Designing an antibody Fv against an FMN reductase

The target is FMN reductase (NADPH) from Betaproteobacteria: MSNRIAIIAGSPSEGSRSAALAGHAAERLAARGIATRTVHVRRLPAEELLQARSGIGTSEALRTIAESAAVVIATPVYKASFSGLLKVFLDLLPIDGLRGKAVLPLATGASPGHMLALDYGLRPVLAALGAYPVLPSVYGLDSQLTNPAEGRLVIEPVLELRLLEGVDRLAEAVRKSAPVQHTLHEATLT

The starting Fv, with its heavy (H:) and light (L:) chains each numbered sequentially, is: VH: EVQLVQSGAEVKKPGESLRISCKGSGYSFTSPAIEWVRQMPGKGLEWMGDIISSFGVITYSPSFQGHVTISADKSISTAYLQWSSLKASDTAMYYCARELGLSRRVFAYWGQGTLVTVSS VL: DIVMTQTPLSLPVTPGEPASISCKSSQSLFDSDDKVDMVTWYLQKPGQSPQLLIYWASKRFSGVPDRFSGSGSGTDFTLKISRVEAEDVGVYYCQNSLNLHVTFGQGTKLEIK

Folding the sequences together gives this model.
């Protein structure tokens, strides 16, 4: 298993705040020397997702998850829960598809009253998939995030601090679980 | 070291079934994927498909979909390629391969090959 | 599917001289996540399994002599051997490593004149 971290972007919208927050997490991970690869669920073939059947288009995404030591999951809050698009992707994973993987949940939404939506709706699904540990979720209000079409993501400093703390915990979890070597080149297995 | 050891050469008749094997050692068999590659006599390499045994995900090249079955038994670190009814056109060398860790679709380790001859 | 086109298909070379093999893809092989061009080169010596030479367009695999080098970007890639030796005889293949659906070039047979 590589030391790569997968990012699952569960928003149906291009340029979503949750995807932008996950992108900032990826920049932090890269600064720590940790490779990432993003699965943009909205770009996957709809027939494969809706039929709960992997094909060529979703098999690459599933391979990305299989090969990763940990996962960042990013979702908007829709109807007081995580996105339906994220759920249909998670349904393609095998029953223990997140076993041995640390998970950092990220969510964005309009209302502080939905802060528990991520924990109540998403954590049981992650537990059923065998994820451990599931780190404290990072929930950003839409008002704390400005994702301009031409410019840098603007994140309120308090949210950014919570994100970076969550990302650093995820990186530590990957380092503790690394089987043998710290190298990321061709000699990862013997 | 990473090693892939394939089952021995086979001589078969059209219509017979066959399963050939690829046993891996020196790495975690469940990830990365195990690949199957065909080389017809005097021809180039053709990717047939792969399996990620940890996820049970099998991908076939369109040219081979429905013509072969790829499977694995992770308890003995072994991948399989199987035909239910061989044809003379299945005469070829069959290789298994394994990806280099972080470098997807880079086949760093290859089995020695299994020659399958199908003739009446 | 991404078509990989190699030229030449046959390459007779005098020992000690350089050799160059071109590989062109029908689409860009640049991977935005890893920021590398995802082309891979193999050598299949007579009677042997393929062996990895170069991946990510230019990175030599462990144990590959430094007379082998890869270059190129986008859709145009080249494998070079600075000084061909007798042990370099065989068929060279380029491969699309970008897509899940792997495709190979037709192969270039390198022979000693």
């Amino acid at each position: 298993m590589s030391n790569r971290i997968a990012i699952i972007a569960g928003s149906p919208s291009e340029g979503s705040r949750s995807a932008a927050l996950a992108g900032h997490a990826a920049e932090r991970l890269a600064a720590r020397g940790i490779a990432t690869r993003t699965v943009h669920v909205r770009r996957l073939p709809a027939e494969e997702l809706l039929q709960a059947r992997s094909g060529i288009g979703t098999s690459e995404a599933l391979r990305t998850i299989a090969e990763s030591a940990a996962v960042v999951i990013a979702t908007p809050v829709y109807k007081a829960s995580f996105s339906g698009l994220l759920k249909v992707f998670l349904d393609l994973l095998p029953i223990d598809g997140l076993r041995g993987k640390a998970v950092l949940p990220l969510a964005t939404g309009a209302s502080p009253g939905h802060m528990l939506a991520l924990d109540y709706g998403l954590r049981p699904v992650l537990a059923a998939l065998g994820a451990y540990p599931v780190l404290p979720s990072v929930y950003g209000l839409d008002s704390q995030l400005t994702n301009p079409a031409e410019g840098r993501l603007v994140i309120e400093p308090v949210l950014e601090l919570r994100l970076l703390e969550g990302v650093d915990r995820l990186a530590e979890a990957v380092r503790k679980s690394a089987p043998v070597q710290h190298t990321l080149h061709e000699a990862t297995l013997t | 070291e990473v090693q892939l050891v394939q089952s021995g050469a086979e001589v078969k008749k059209p219509g017979e079934s066959l399963r050939i094997s690829c046993k891996g050692s020196g790495y975690s068999f469940t990830s990365p994927a195990i690949e199957w590659v065909r080389q017809m006599p005097g021809k180039g390499l053709e990717w047939m498909g792969d399996i990620i045994s940890s996820f049970g995900v099998i991908t076939y090249s369109p040219s081979f979909q429905g013509h072969v079955t790829i499977s694995a038994d992770k308890s003995i670190s072994t991948a399989y390629l199987q035909w239910s009814s061989l044809k003379a056109s299945d005469t070829a060398m069959y290789y298994c391969a394994r990806e280099l860790g972080l470098s997807r679709r880079v086949f760093a380790y290859w089995g020695q090959g299994t020659l399958v001859t199908v003739s009446s | 599917d991404i078509v990989m086109t190699q030229t030449p298909l046959s390459l007779p070379v005098t020992p000690g001289e350089p050799a160059s093999i071109s590989c062109k893809s029908s689409q860009s092989l640049f991977d935005s996540d890893d920021k590398v061009d995802m082309v891979t080169w193999y050598l299949q010596k007579p009677g042997q399994s393929p062996q990895l030479l170069i991946y990510w367009a230019s990175k030599r695999f462990s144990g590959v002599p430094d007379r082998f080098s890869g270059s190129g970007s986008g859709t145009d890639f080249t494998l070079k051997i600075s000084r061909v030796e007798a042990e370099d005889v065989g068929v060279y293949y380029c491969q699309n490593s970008l897509n899940l659906h792997v495709t190979f070039g037709q192969g270039t047979k390198l022979e000693i004149k």

Every structure and binding outcome described here is a computational prediction, not a measurement.

Trial 1 changes H:Tyr27 to Trp and L:Leu98 to Arg. The variant is less likely to bind than the start, by the model. Neither side chain at H:27 holds a contact, and L:Arg98 loses the leucine's faint touch on target Glu60. The binder shifts, and H:Thr59 loses its hydrogen bond to target Ser59, which may explain the drop. The start remains the working design.

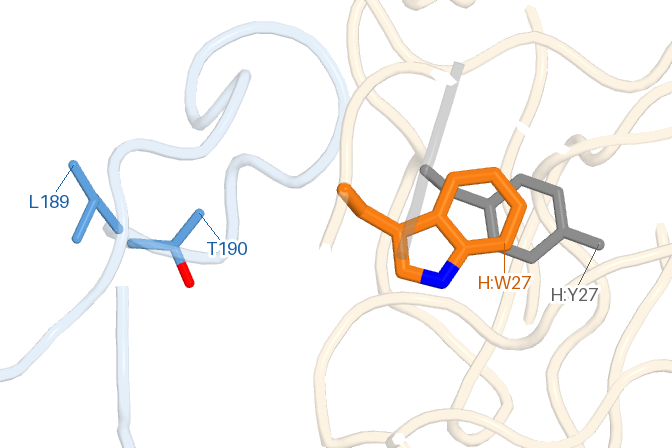
H:Tyr27 to Trp with target Leu189 and Thr190, showing the old side chain in gray, the new in orange and target residues in blue. Throughout, dashed lines are the polar contacts of just the one model drawn; the text follows the consensus of the predictions, so the two can differ.

Trial 2 changes L:His101 to Pro, and the model finds binding more likely. The histidine has no lasting contact, whereas proline rests against target Ile56. As the binder shifts, H:Thr59 and H:Pro62 also close around that isoleucine, so burial of its nonpolar side chain probably accounts for the gain. The proline joins the working design.

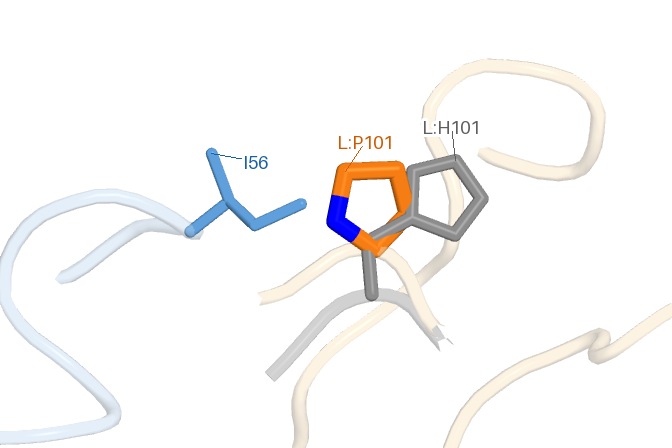
L:His101 to Pro, with target Ile56.

Trial 3 combines H:Glu35 to Asp, H:Ile52 to Arg and L:Pro101 to Val. Predicted binding becomes far less likely, and none is kept. The model cannot place this variant reliably, so its contacts are unknown. H:Ile52 lies against target Arg63, where a second arginine could be repelled, but losing the proline may matter too.

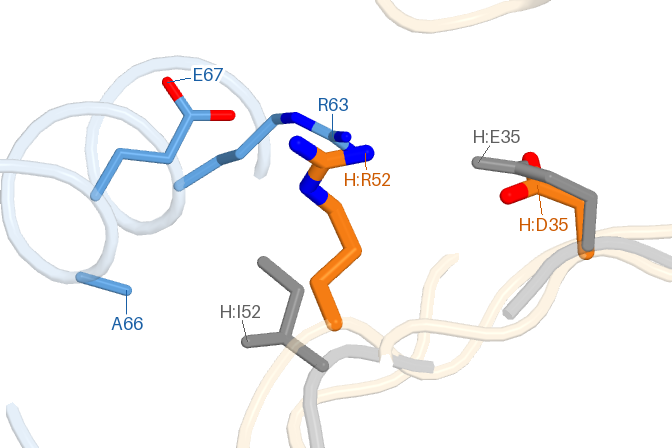
H:Ile52 to Arg and H:Glu35 to Asp, overlaid on the earlier pose, with target Arg63, Ala66 and Glu67.

Trial 4 takes H:Ile52 to Ala, H:Phe55 to Ile, L:Asp34 to Leu and L:Pro101 to Leu. The model rates it far less likely to bind, and it is dropped. In the working design, H:Phe55 covers a largely nonpolar patch of target Leu62, Ile65, Ala66, Leu93, Pro94 and Gly97, while L:Asp34 pairs with target Arg4 and Arg37. Both sites plausibly suffer, though there is no trustworthy pose to check.

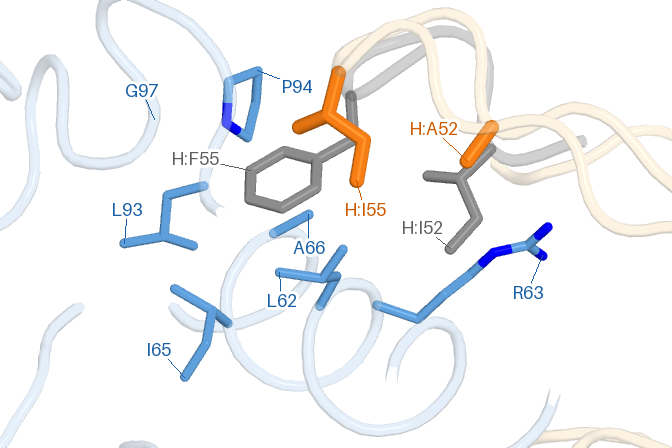
H:Phe55 to Ile and H:Ile52 to Ala, with target Leu62, Arg63, Ile65 and Leu93.

Trial 5 changes H:Pro32 to Asn, H:Ile52 to Asp and H:Thr59 to His. By the model, binding is far less likely, so the working design stands. The variant's placement is uncertain. Aspartate might seem a natural partner for target Arg63, but it removes nonpolar surface, and histidine may not reproduce the threonine's fit against target Ile56 and Ser59.

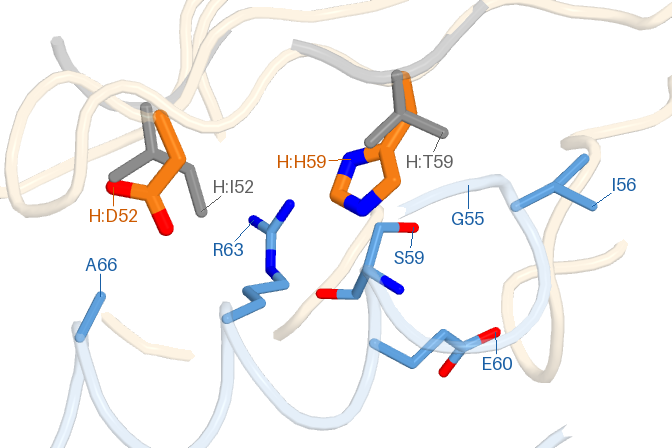
H:Thr59 to His and H:Ile52 to Asp, overlaid on the earlier pose, with target Ile56, Ser59 and Arg63.

Trial 6 makes the substitutions H:Ile52 to Leu, H:Phe55 to Asp, H:Arg98 to Lys and H:Glu99 to Asp. This variant is modelled as less likely to bind and is set aside. H:Asp99 preserves the salt bridge to target Arg63, but H:Asp55 only grazes target Ala66, where the ring spanned the whole patch. A short, charged side chain probably suits that surface poorly. The binder also moves, taking H:Val57 off target Leu62.

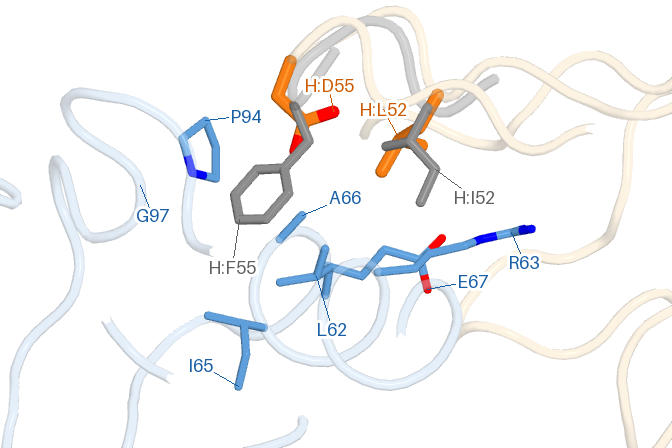
H:Phe55 to Asp and H:Ile52 to Leu, with target Leu62, Arg63, Ala66 and Pro94.

Trial 7 changes H:Ala33 to Pro, H:Arg105 to Phe and L:Leu100 to Tyr. Binding is more likely in the model, and all three are carried forward. H:Pro33 sits against target Arg63, which alanine hardly reached. H:Phe105 gives up a salt bridge to target Glu60 but removes a positive charge beside that arginine. L:Tyr100 keeps the contacts with target Ile56 and Glu60 and adds Ser59, while H:Arg104 gains a salt bridge to target Glu67. Closer packing and reduced repulsion may both contribute.

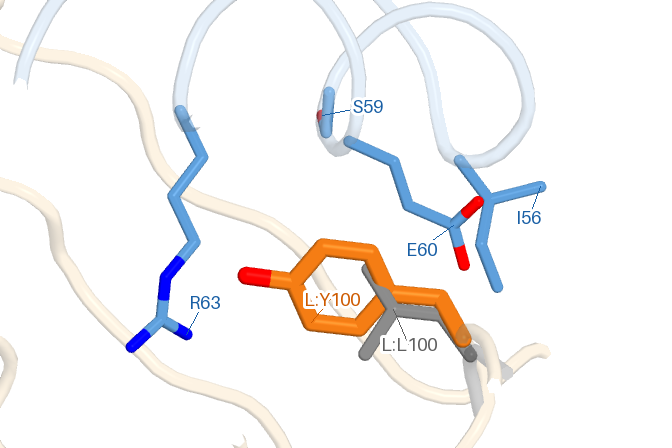
L:Leu100 to Tyr, with target Ile56, Ser59, Glu60 and Arg63.

Trial 8 combines H:Ser54 to Thr, H:Phe55 to Leu, H:Glu99 to Asp and H:Arg104 to Tyr. The result is far less likely to bind, by the model, and is discarded. No dependable pose emerges. The ring at H:55 is gone, as is the arginine that bonded to target Thr64 and Glu67, and either loss could be responsible.

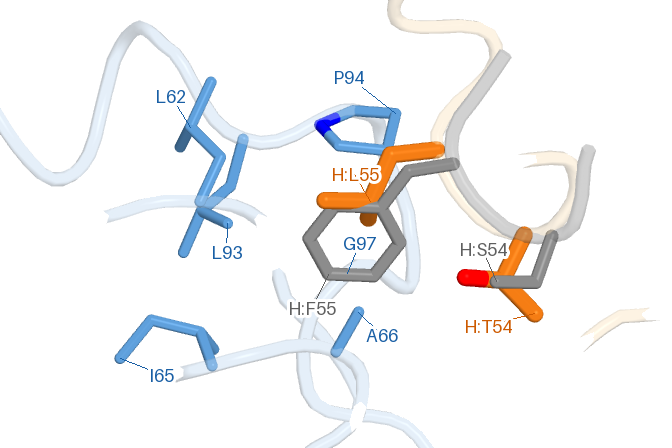
H:Phe55 to Leu and H:Ser54 to Thr, with target Leu62, Ile65, Ala66 and Pro94.

Trial 9 changes only L:Asp34 to Thr, making predicted binding less likely. Salt bridges to target Arg4 and Arg37 give way to glancing contacts, and the binder moves. This suggests that the negative charge matters between these arginines. The aspartate stays.

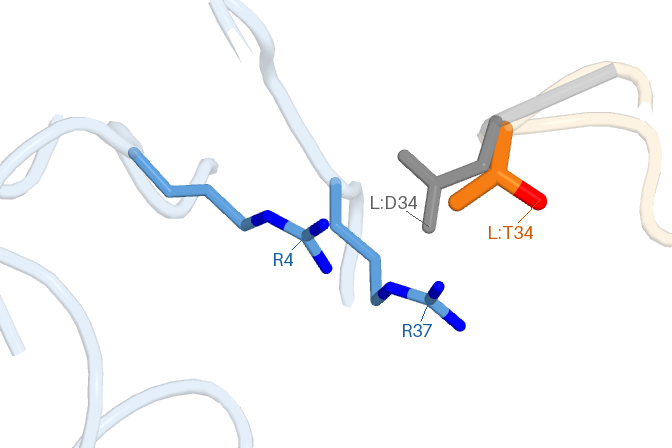
L:Asp34 to Thr, with the old binder overlaid on the new pose beside target Arg4 and Arg37.

Trial 10 changes only H:Phe55 to Ser. The model judges the variant far less likely to bind. Serine makes no stable contact with the nonpolar patch that the ring covered. With no other substitution involved, this is direct evidence for the importance of H:55, probably because it buries that surface. Phenylalanine is retained.

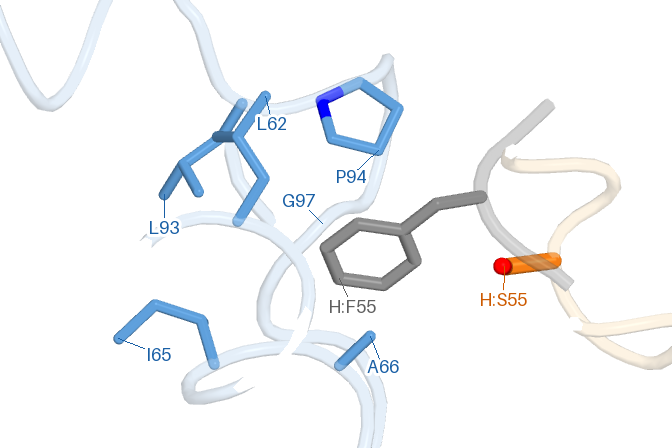
H:Phe55 to Ser, with target Leu62, Ile65, Ala66, Leu93, Pro94 and Gly97.

Trial 11 takes H:Ser54 to Met, H:Glu99 to Tyr and L:Tyr100 to Asp. Modelled binding is far less likely, and nothing is kept. There are new contacts: methionine reaches target Pro94, and H:Tyr99 hydrogen bonds to target Arg63 and Glu67. However, the salt bridge from H:99 disappears, L:Asp100 leaves target Ile56, Ser59 and Glu60, and the binder shifts. Those losses appear to outweigh the additions.

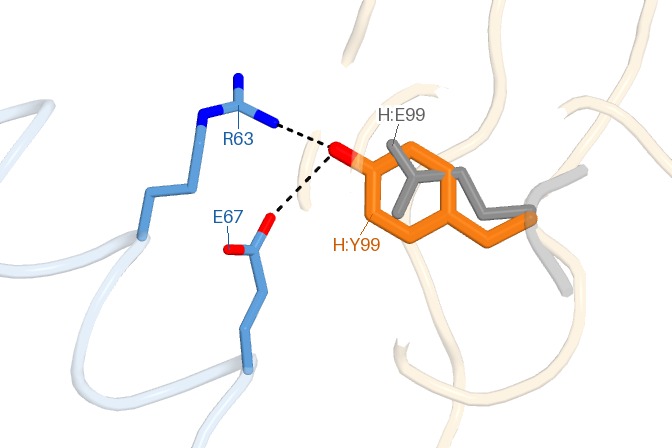
H:Glu99 to Tyr, with the old binder overlaid on the new pose beside target Arg63 and Glu67.

Trial 12 changes L:Asp34 to Gly, L:Leu98 to Ile and L:Tyr100 to Asn. It comes out far less likely to bind in the model, leaving the working design unchanged. Glycine cannot pair with target Arg4 and Arg37, and L:Asp33 also loses its bridge to the latter. Asparagine merely brushes target Glu60 where tyrosine packed broadly. Two parts of the interface seem to be undermined at once.

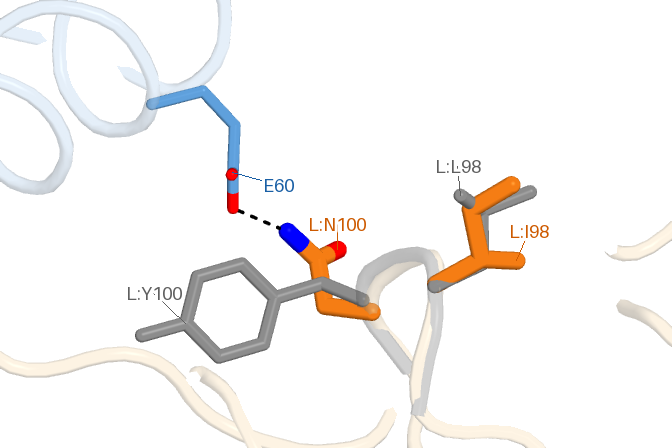
L:Tyr100 to Asn and L:Leu98 to Ile, with the old binder overlaid on the new pose beside target Glu60.

Trial 13 pairs H:Pro32 to Arg with H:Val57 to Leu. The model finds this more likely to bind, and it becomes the working design. Where proline had no lasting contact, arginine forms a salt bridge with target Glu67, though it also approaches the positive charge of target Arg63. The longer leucine keeps target Leu62 and reaches Arg63 as well. Either substitution could supply the gain.

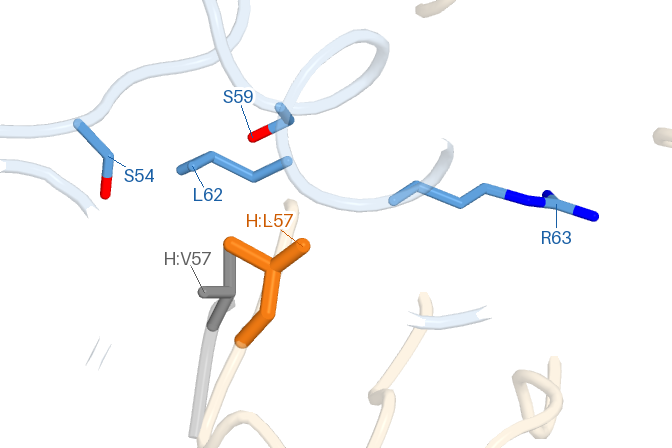
H:Val57 to Leu, with target Ser54, Ser59, Leu62 and Arg63.

Trial 14 combines H:Leu102 to His, L:Asp31 to Leu, L:Asp33 to Asn and L:Pro101 to Phe. Binding is predicted to be far less likely, so all four are dropped. Histidine settles against target Ser2 and phenylalanine still meets target Ile56, but neither replacement for the aspartates holds on to the target. Losing their salt bridges to target Arg37 is the likeliest cause.

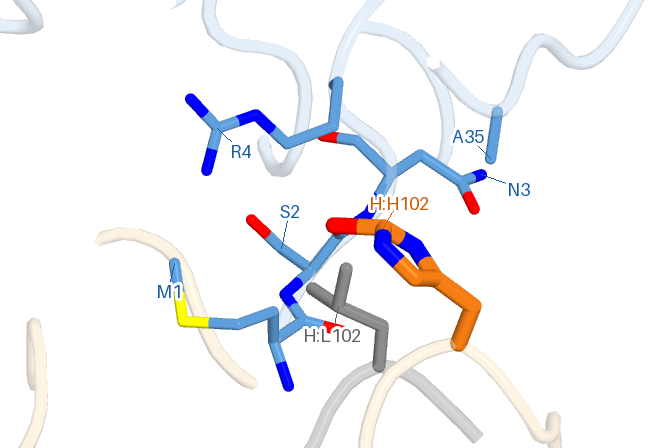
H:Leu102 to His, with target Met1, Ser2, Asn3, Arg4 and Ala35.

Trial 15 changes H:Tyr27 to Met and H:Phe105 to Gly. The variant is about as likely to bind, by the model, and the working design stays. H:27 has no persistent contact in either form, and glycine loses only a marginal touch on target Arg63. The ring at H:105 therefore seems to contribute little.

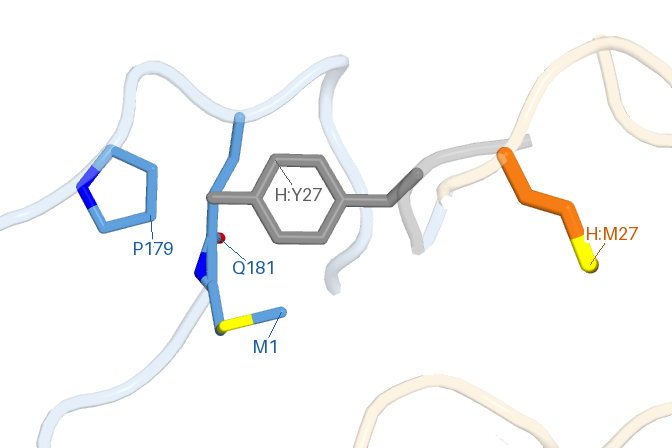
H:Tyr27 to Met, with target Met1, Pro179 and Gln181.

Trial 16 takes H:Ile52 to Leu, H:Phe55 to Trp, H:Gly56 to Asn and L:Asn99 to Arg. By the model, binding is more likely, and all four are kept. Tryptophan meets the same target residues as phenylalanine, and its larger ring may cover them more fully. H:Leu52 trades packing against target Arg63 for a slight touch on Ala66, H:56 remains without a firm contact, and L:99 still only skims target Glu60. The contacts alone do not explain the gain.

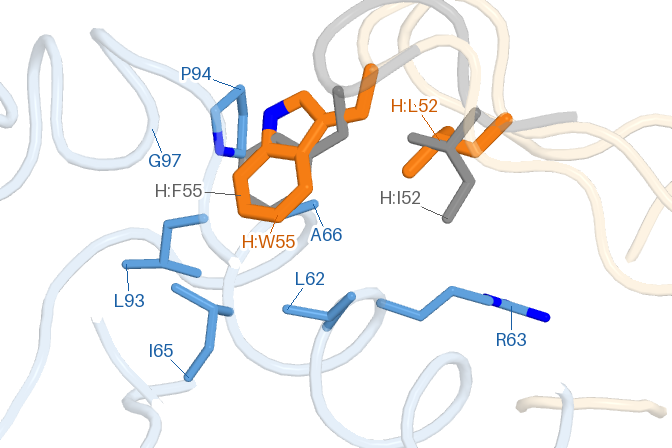
H:Phe55 to Trp and H:Ile52 to Leu, with target Leu62, Arg63, Ala66 and Leu93.

The best design overall carries the substitutions from trials 2, 7, 13 and 16. Its interface is confidently predicted, and the model rates it far more likely to bind than the start: VH: EVQLVQSGAEVKKPGESLRISCKGSGYSFTSRPIEWVRQMPGKGLEWMGDILSSWNLITYSPSFQGHVTISADKSISTAYLQWSSLKASDTAMYYCARELGLSRFVFAYWGQGTLVTVSS VL: DIVMTQTPLSLPVTPGEPASISCKSSQSLFDSDDKVDMVTWYLQKPGQSPQLLIYWASKRFSGVPDRFSGSGSGTDFTLKISRVEAEDVGVYYCQNSLRYPVTFGQGTKLEIK

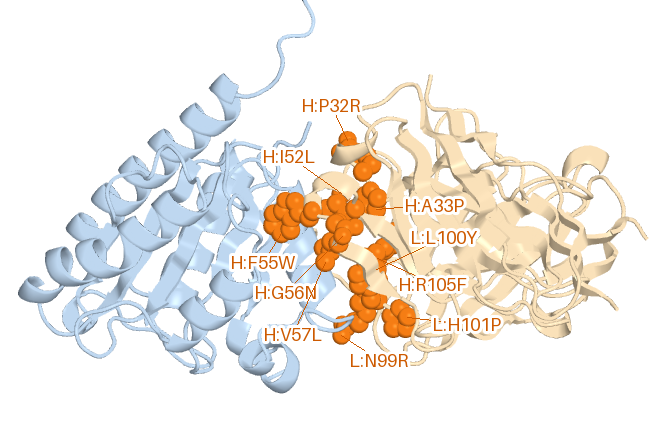
The final complex, with the target in pale blue, the binder in pale orange and side chains that differ from the start as orange spheres.

The predictions favor a large aromatic side chain, Phe or Trp, at H:55 over the target's nonpolar patch around Leu62, Ile65 and Leu93. They also favor aspartates at L:31, L:33 and L:34 facing target Arg37, with L:Asp34 reaching Arg4 as well. Around target Ile56, Ser59 and Glu60, the preferred arrangement is L:Pro101, a bulky residue such as L:Tyr100, and a hydrogen bond from H:Thr59.

In the best model, target Arg63 receives both negative charge, from H:Asp50 and H:Glu99, and nonpolar packing, from H:Pro33 and H:Leu57, while H:Arg104 engages target Thr64 and Glu67. Support for these positions is less direct, since none is changed alone.

The clearest things to avoid, by these predictions, are a small polar residue at H:55 and loss of the charge at L:34. Neutralizing L:31 and L:33, placing a charge at H:52, or putting a short polar residue at L:100 also looks unfavorable, although each is seen only alongside other substitutions.